Reading a nanobody interface on a GIY-YIG protein

An arginine stands on a strand of our target, a bacterial GIY-YIG domain-containing protein. It offers a partner both a charged tip and a long hydrocarbon stem, in a site that also includes leucines and alanines on strands and helices. Every structure and binding outcome here is computed, and however plausible, none has been measured.

The target sequence: MVESNWKLYMIRCGNGHLYTGVTTDIERRLKEHQAGGIKAAKFLRGKGPLALAYCENVGNRSEALKREIRVKKLSRQQKLLMIAEANA

The starting nanobody: QVQLVESGGGLVQPGGSLRLSCAASGFTFSTKDMAWFRQAPGKEREGVSWLGPGDSSTTYVDSVKDRFTISRHNANNTVYLQMNMLKPEDTAIYYCAALFDLSTSSGLRVTLYWGQGTQVTVSS

Predicted structure:
Amino acid sequence: MVESNWKLYMIRCGNGHLYTGVTTDIERRLKEHQAGGIKAAKFLRGKGPLALAYCENVGNRSEALKREIRVKKLSRQQKLLMIAEANA
Amino acid sequence: QVQLVESGGGLVQPGGSLRLSCAASGFTFSTKDMAWFRQAPGKEREGVSWLGPGDSSTTYVDSVKDRFTISRHNANNTVYLQMNMLKPEDTAIYYCAALFDLSTSSGLRVTLYWGQGTQVTVSS
């Protein structure tokens, strides 16, 4: 059975860095990162406060992973544009 | 209440310079990411420059790199965009923006507050 509820998201760290990830449940994943335990991404530990900056629906896991690769290659300005457009 | 007021736009010849100002009020200025965006006629709004909180970090879109400089003056709560070597393709409405973390039931979420914009026209 193909899951089609994968999302791509970005988190802004306290130091301004942008982290890109994928998940099927953005609310759960945000809480895991914010708690800072073993479920949190190692990159994000100790870099609070963490804020959800961007979220989009993608589709199945394969599509989400391909989208994640493309977004991670974007420049900071391109990522900031994505964030701004989602706020428009 | 949050206010961002841009000024300093106008008509300038190619190769000329302008300095845009964005006066900020209603928030703790030094702790916010500040940015400039622009929108040319018939085009989507695009990011121009971003200035990080605290220790200033700066980024620029490639098309303005080495011509534009973003800066912050905390004492007067103002962000500047110094624009040199202006080209006709720089013609746009320029918007100041501030990035906020909005507290929601689901945690912190980023949002942006926008100014009303200032027109820059580069024309021979």
């Amino acid at each position: 059975m193909v899951e089609s509820n994968w999302k791509l998201y970005m988190i802004r760290c306290g130091n301004g860095h942008l982290y890109t990830g994928v998940t099927t449940d953005i609310e759960r994943r945000l809480k895991e990162h914010q708690a800072g335990g073993i479920k949190a991404a190692k990159f994000l530990r100790g870099k609070g406060p963490l804020a959800l900056a961007y979220c989009e629906n993608v589709g199945n896991r394969s599509e989400a992973l391909k989208r994640e690769i493309r977004v991670k290659k974007l420049s900071r300005q391109q990522k900031l544009l994505m964030i701004a457009e989602a706020n428009a | 209440q949050v206010q961002l007021v841009e000024s300093g736009g106008g008509l300038v010849q190619p190769g000329g310079s302008l300095r845009l100002s964005c006066a900020a009020s209603g928030f703790t200025f030094s702790t916010k990411d500040m940015a400039w965006f622009r929108q040319a006629p018939g085009k989507e709004r695009e990011g121009v420059s971003w200035l990080g909180p605290g220790d200033s970090s700066t980024t620029y879109v490639d098309s303005v790199k080495d011509r534009f400089t973003i800066s912050r003056h905390n004492a007067n709560n103002t962000v500047y965009l110094q624009m040199n070597m202006l080209k006709p393709e720089d013609t746009a409405i320029y918007y100041c923006a501030a990035l906020f973390d909005l507290s929601t039931s689901s945690g912190l979420r980023v949002t942006l507050y926008w100014g009303q914009g200032t027109q820059v026209t580069v024309s021979s």

That arginine is target R12, and it starts with salt bridges to binder D33 in CDR1 and D101 in CDR3. Binder L108 and V110 form backbone hydrogen bonds with target L52, while binder W50 and L112 rest against helical surface. Numbering is sequential along each chain, with no antibody scheme, and residues are the binder's unless marked as the target's. Each variant is made from, and judged against, the best design so far, the incumbent.

Is the variant with W50V and L112Q worth pursuing for binding? Prediction: no, it binds worse. In the incumbent, W50 of CDR2 lies against target L80, and L112 of CDR3 against target A84 and N87. The variant cannot be placed reliably. Shrinking one hydrophobic side chain and making another polar could each cost packing.

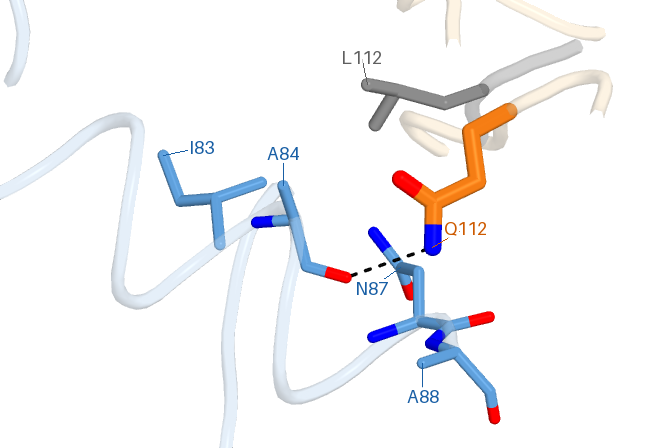
L112Q, with the old side chain gray, the new one orange, and target I83, A84, N87 and A88 blue. The close-ups each come from a single predicted structure, whose polar contacts are dashed; the text follows the consensus of the predictions, so the two can differ.

Would you expect D101N with T111K to destabilise the complex? Prediction: no, the complex is likely stabilised. N101 stays against target A51 but gives up the salt bridge to target R12, and K111 loses the threonine's hydrogen bond to target N87. These lost contacts do not explain the gain. Both mutations are carried forward.

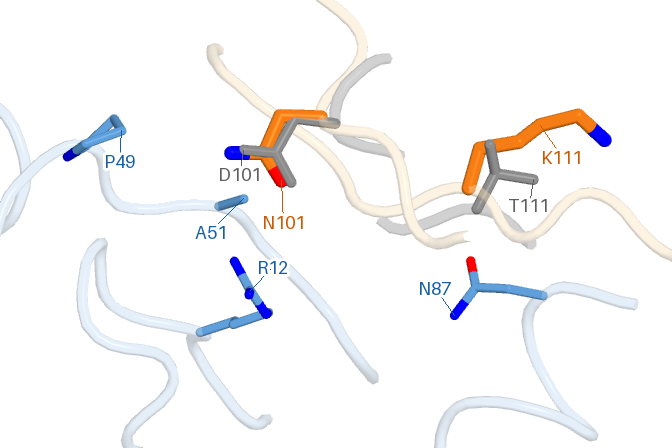
D101N and T111K with target R12, P49, A51 and N87.

Compare the P53E and L108F variant with the incumbent: which binds more tightly? Prediction: the incumbent does. Position 53 in CDR2 only grazes the target either way. F108 keeps the backbone bond but trades target L50 for P49; R109 leaves target L52, while S106 gains target K31. The ring may sit less well along the strand than leucine.

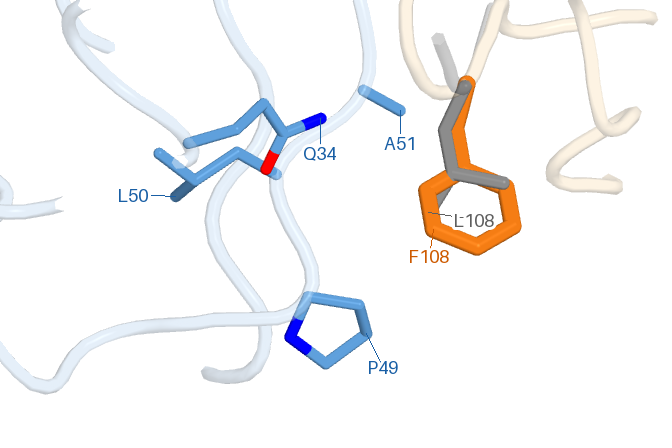
L108F with target Q34, P49, L50 and A51.

Where does the variant with L102E and S105P stand in binding? Prediction: level with the incumbent, which stays. Neither original CDR3 residue holds a steady contact. E102 makes none either, and P105 only brushes target K31, so there is probably little at stake.

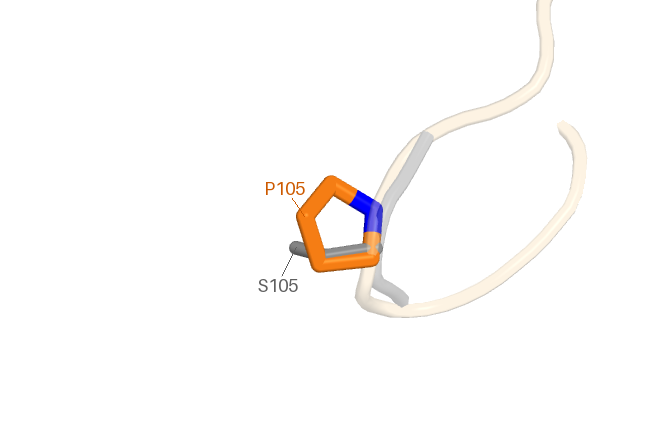
S105P, with no target residue near enough to draw.

Is P53V with L112M worth pursuing? Prediction: not for binding, which is about unchanged. V53 drops the proline's faint contacts, M112 covers target A84 and N87 as leucine does, and W114 picks up target A88. Methionine seems a fair hydrophobic substitute, but neither mutation is kept.

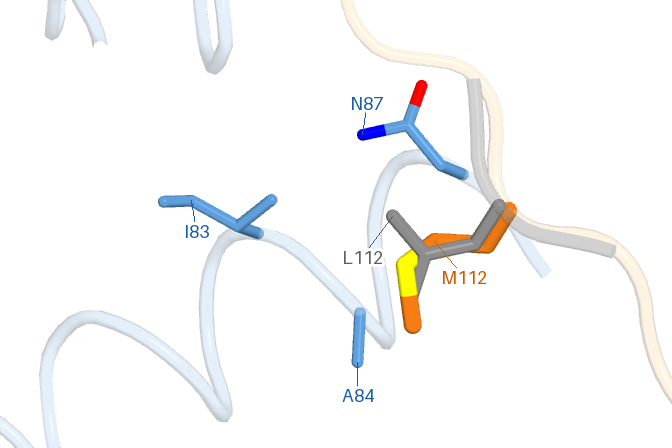
L112M with target I83, A84 and N87.

Should we expect S106T and L108R to destabilise the complex? Prediction: yes, they likely do. T106 still meets target E27. R108 retains the backbone bond and the packing against target L50 and A51, and adds target P49. No lost contact accounts for the result, though a charge may be unwelcome on this nonpolar patch.

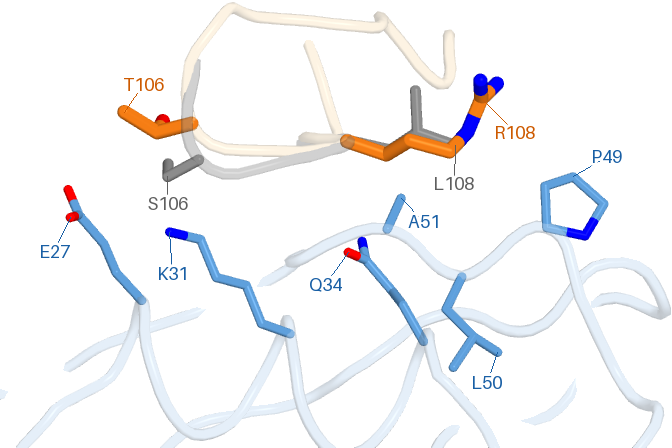
L108R and S106T with target E27, K31, Q34, P49, L50 and A51.

Which binds more tightly, the incumbent or its variant with N101D and R109K? Prediction: the incumbent, by far. Its N101 lies against target A51 and its R109 against target L52, whereas the variant has no dependable placement. Aspartate at 101 is compatible with the starting complex, so suspicion falls on losing the arginine, or on the combination with K111.

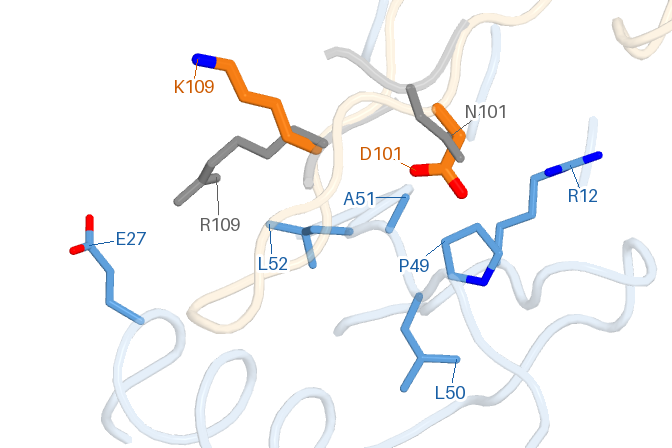
N101D and R109K laid onto the earlier pose, with target R12, E27, A51 and L52.

Where would you place N101H with L108F for binding? Prediction: far behind the incumbent. N101 and L108 both touch target A51, and with rings at both positions no convincing complex emerges. Crowding is a reasonable guess, and would fit the earlier setback involving F108.

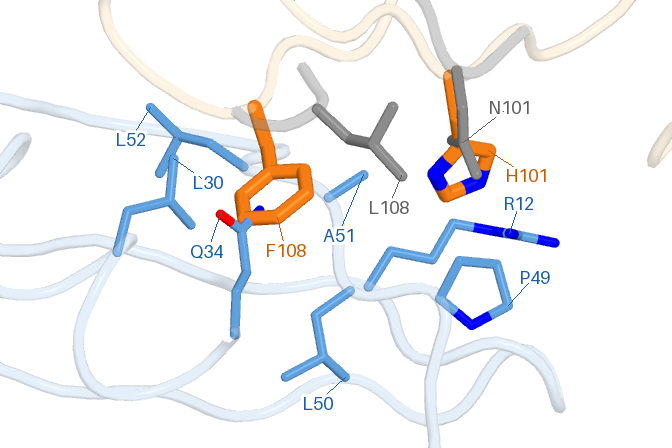
L108F and N101H laid onto the earlier pose, with target R12, P49, L50, A51 and L52.

Is the W50R and S106R variant one to pursue? Prediction: no, it binds far worse. The incumbent sets W50 against target L80 and S106 against target E27; the variant's position is uncertain. Arginine at 50 replaces a broad aromatic face and may bring positive charge near target R12 and R76, although R106 could share the blame.

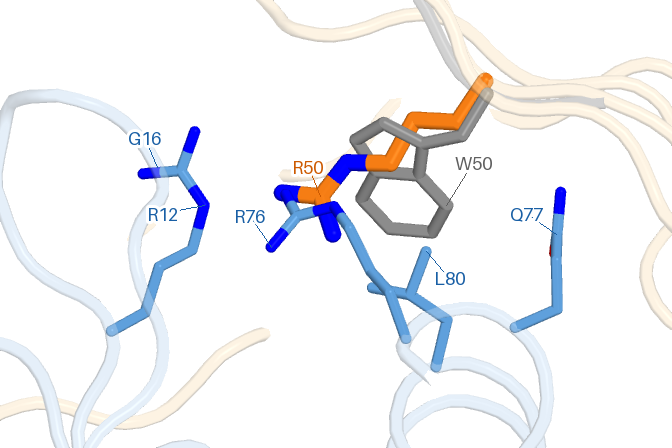
W50R laid onto the earlier pose, with target R12, G16, R76, Q77 and L80.

Would L108E with R109L destabilise the complex? Prediction: yes, it is likely less stable. L109 still leans on target L52. E108 keeps the backbone bond and target A51 but loses target L50. Backbone pairing alone appears insufficient, and a carboxylate is probably a poor match for the greasy side chains here.

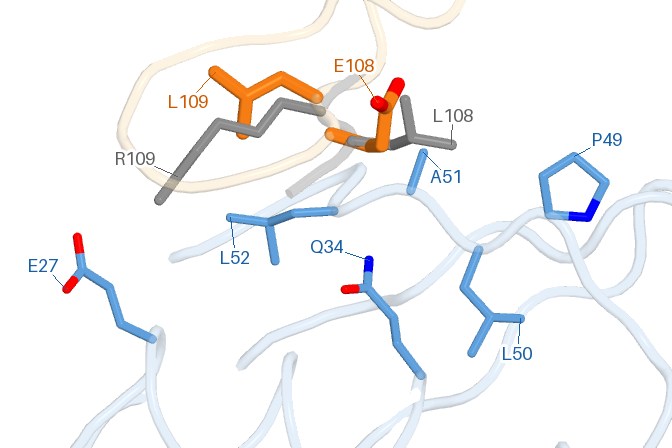
L108E and R109L with target E27, Q34, P49, L50, A51 and L52.

Set the D33N and V110A variant beside the incumbent: which holds the target more tightly? Prediction: the incumbent, by a wide margin. D33 pairs with target R12, and V110 nestles against target R12, L52 and A53. The variant yields no trustworthy arrangement. Removing the charge and trimming the valine may weaken the hold on that arginine from both sides.

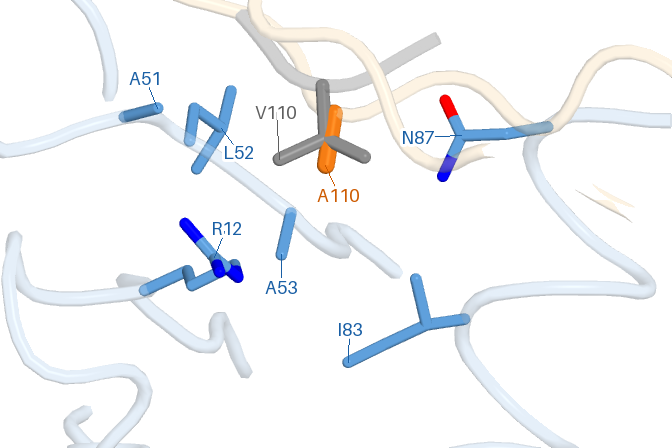
V110A laid onto the earlier pose, with target R12, A51, L52, A53, I83 and N87.

How does S105Y with V110N stand for binding? Prediction: far behind the incumbent. S105 has no steady contact to lose, while V110 supplies both packing and backbone pairing. A polar amide in place of that valine is the likelier culprit, but there is no reliable model of the complex to confirm it.

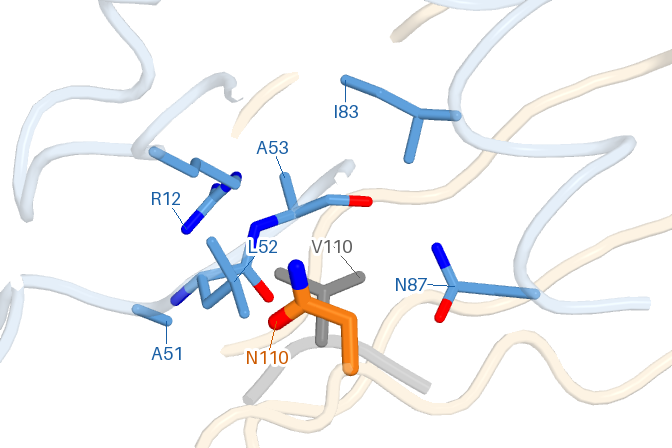
V110N laid onto the earlier pose, with target R12, A51, L52, A53, I83 and N87.

Is there a binding case for pursuing L99S with N101T? Prediction: no, the variant binds much worse. In the incumbent, L99 of CDR3 rests on target R12 and N101 on target A51. The new contacts cannot be assigned with confidence. Serine may be too small and polar to cover the arginine, and branched threonine may fit poorly.

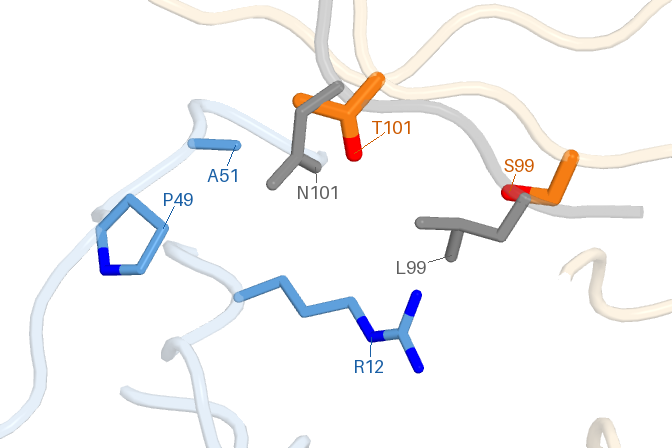
N101T and L99S with target R12, P49 and A51.

Do you expect P53H and L99Q to destabilise the complex? Prediction: yes, destabilisation is likely. The nanobody sits differently. Position 53 goes from skimming target R12 and the adjoining loop to skimming target E27, and Q99 leaves target R12 for faint contact with target A51 and L52. Together with the serine variant, this suggests that position 99 prefers a hydrophobic side chain.

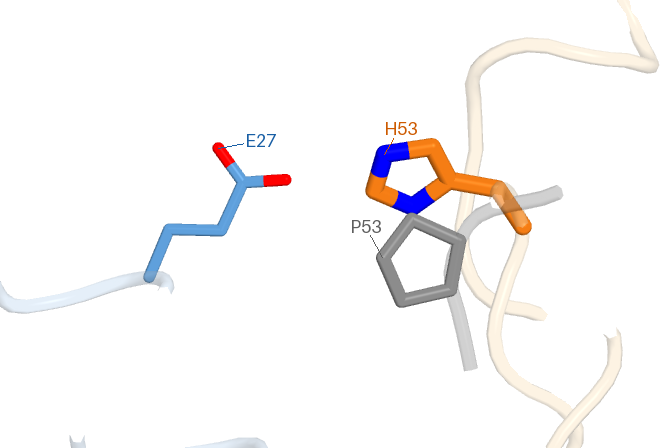
P53H with target E27, the old binder laid onto the new pose.

Which binds more tightly, the variant with K32A and S106H or the incumbent? Prediction: the variant. A32 in CDR1 lightly touches target R12, where lysine has no steady contact, and H106 gives up target E27. Elsewhere, T31 gains a backbone hydrogen bond to target R12, D33 a salt bridge to target R76, and L99 packing against target I83, while W114 leaves target A84. Removing a positive charge may let CDR1 approach the arginines, but neither mutation is tested alone. Both are carried forward.

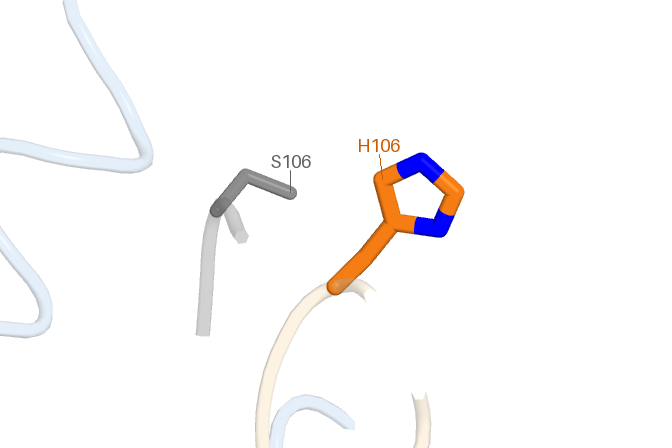
S106H, the old binder laid onto the new pose, with no target residue near enough to draw.

Where does D33S with L112V stand against this incumbent in binding? Prediction: far behind. D33 now bridges target R12 and R76, and L112 covers target A84 and N87. The variant finds no credible placement. Serine cannot form those salt bridges, and valine may lack the reach of leucine or methionine.

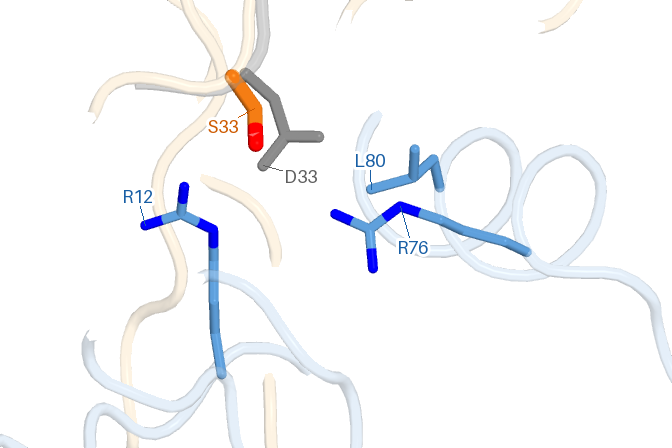
D33S laid onto the earlier pose, with target R12, R76 and L80.

Is the T59S and L102R variant worth pursuing for binding? Prediction: yes, it binds better. S59 in CDR2 meets target Q77 as threonine does, and position 102 has no steady contact before or after, so the contacts leave the gain unexplained. Both mutations are kept.

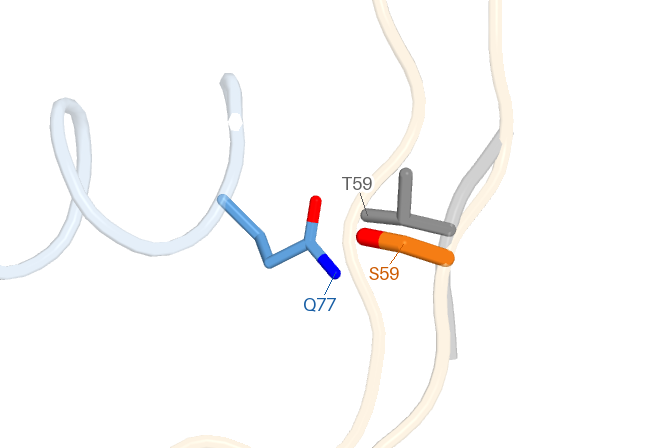
T59S with target Q77.

That variant is the overall best. It carries K32A, T59S, D101N, L102R, S106H and T111K, and is predicted to bind far better than the start, with a confidently modelled interface.

The final sequence: QVQLVESGGGLVQPGGSLRLSCAASGFTFSTADMAWFRQAPGKEREGVSWLGPGDSSTSYVDSVKDRFTISRHNANNTVYLQMNMLKPEDTAIYYCAALFNRSTSHGLRVKLYWGQGTQVTVSS

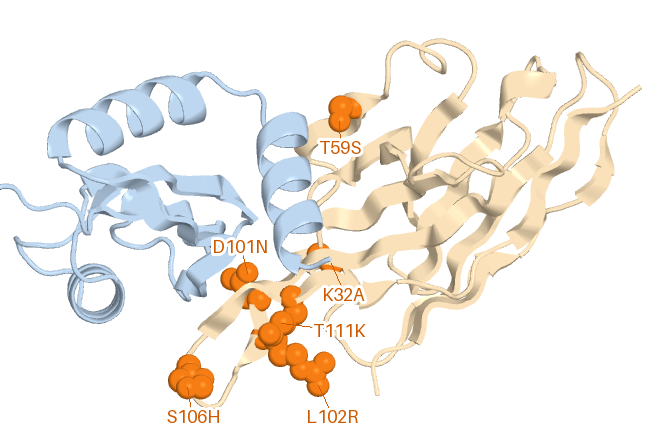
The whole final complex, target pale blue and binder pale orange, with side chains that differ from the start as orange spheres.

What, then, does this target want? Mutations come in pairs throughout, so preferences at single positions are inferences. Around target R12, the predictions favor an acid at 33, which also pairs with target R76, and a leucine at 99, which also reaches target I83. They favor asparagine at 101, which in the final model hydrogen bonds to target R12 and the backbone of target P49. A small neutral residue at 32 may help T31 make its backbone hydrogen bond.

Along the strand, the predictions favor hydrophobic L108 and V110, their backbones paired with target L52, and between them R109, which ends up in a salt bridge with target E27. On the helical surface they favor aromatic W50 against target Q77 and L80, and leucine or methionine at 112 against target A84 and N87.

They disfavor variants that remove the charge at 33, put a charge or a ring at 108, or make 50, 99, 110 or 112 smaller or more polar. Positions 102, 106 and 111 have no steady contact in the final design and look like better places to explore.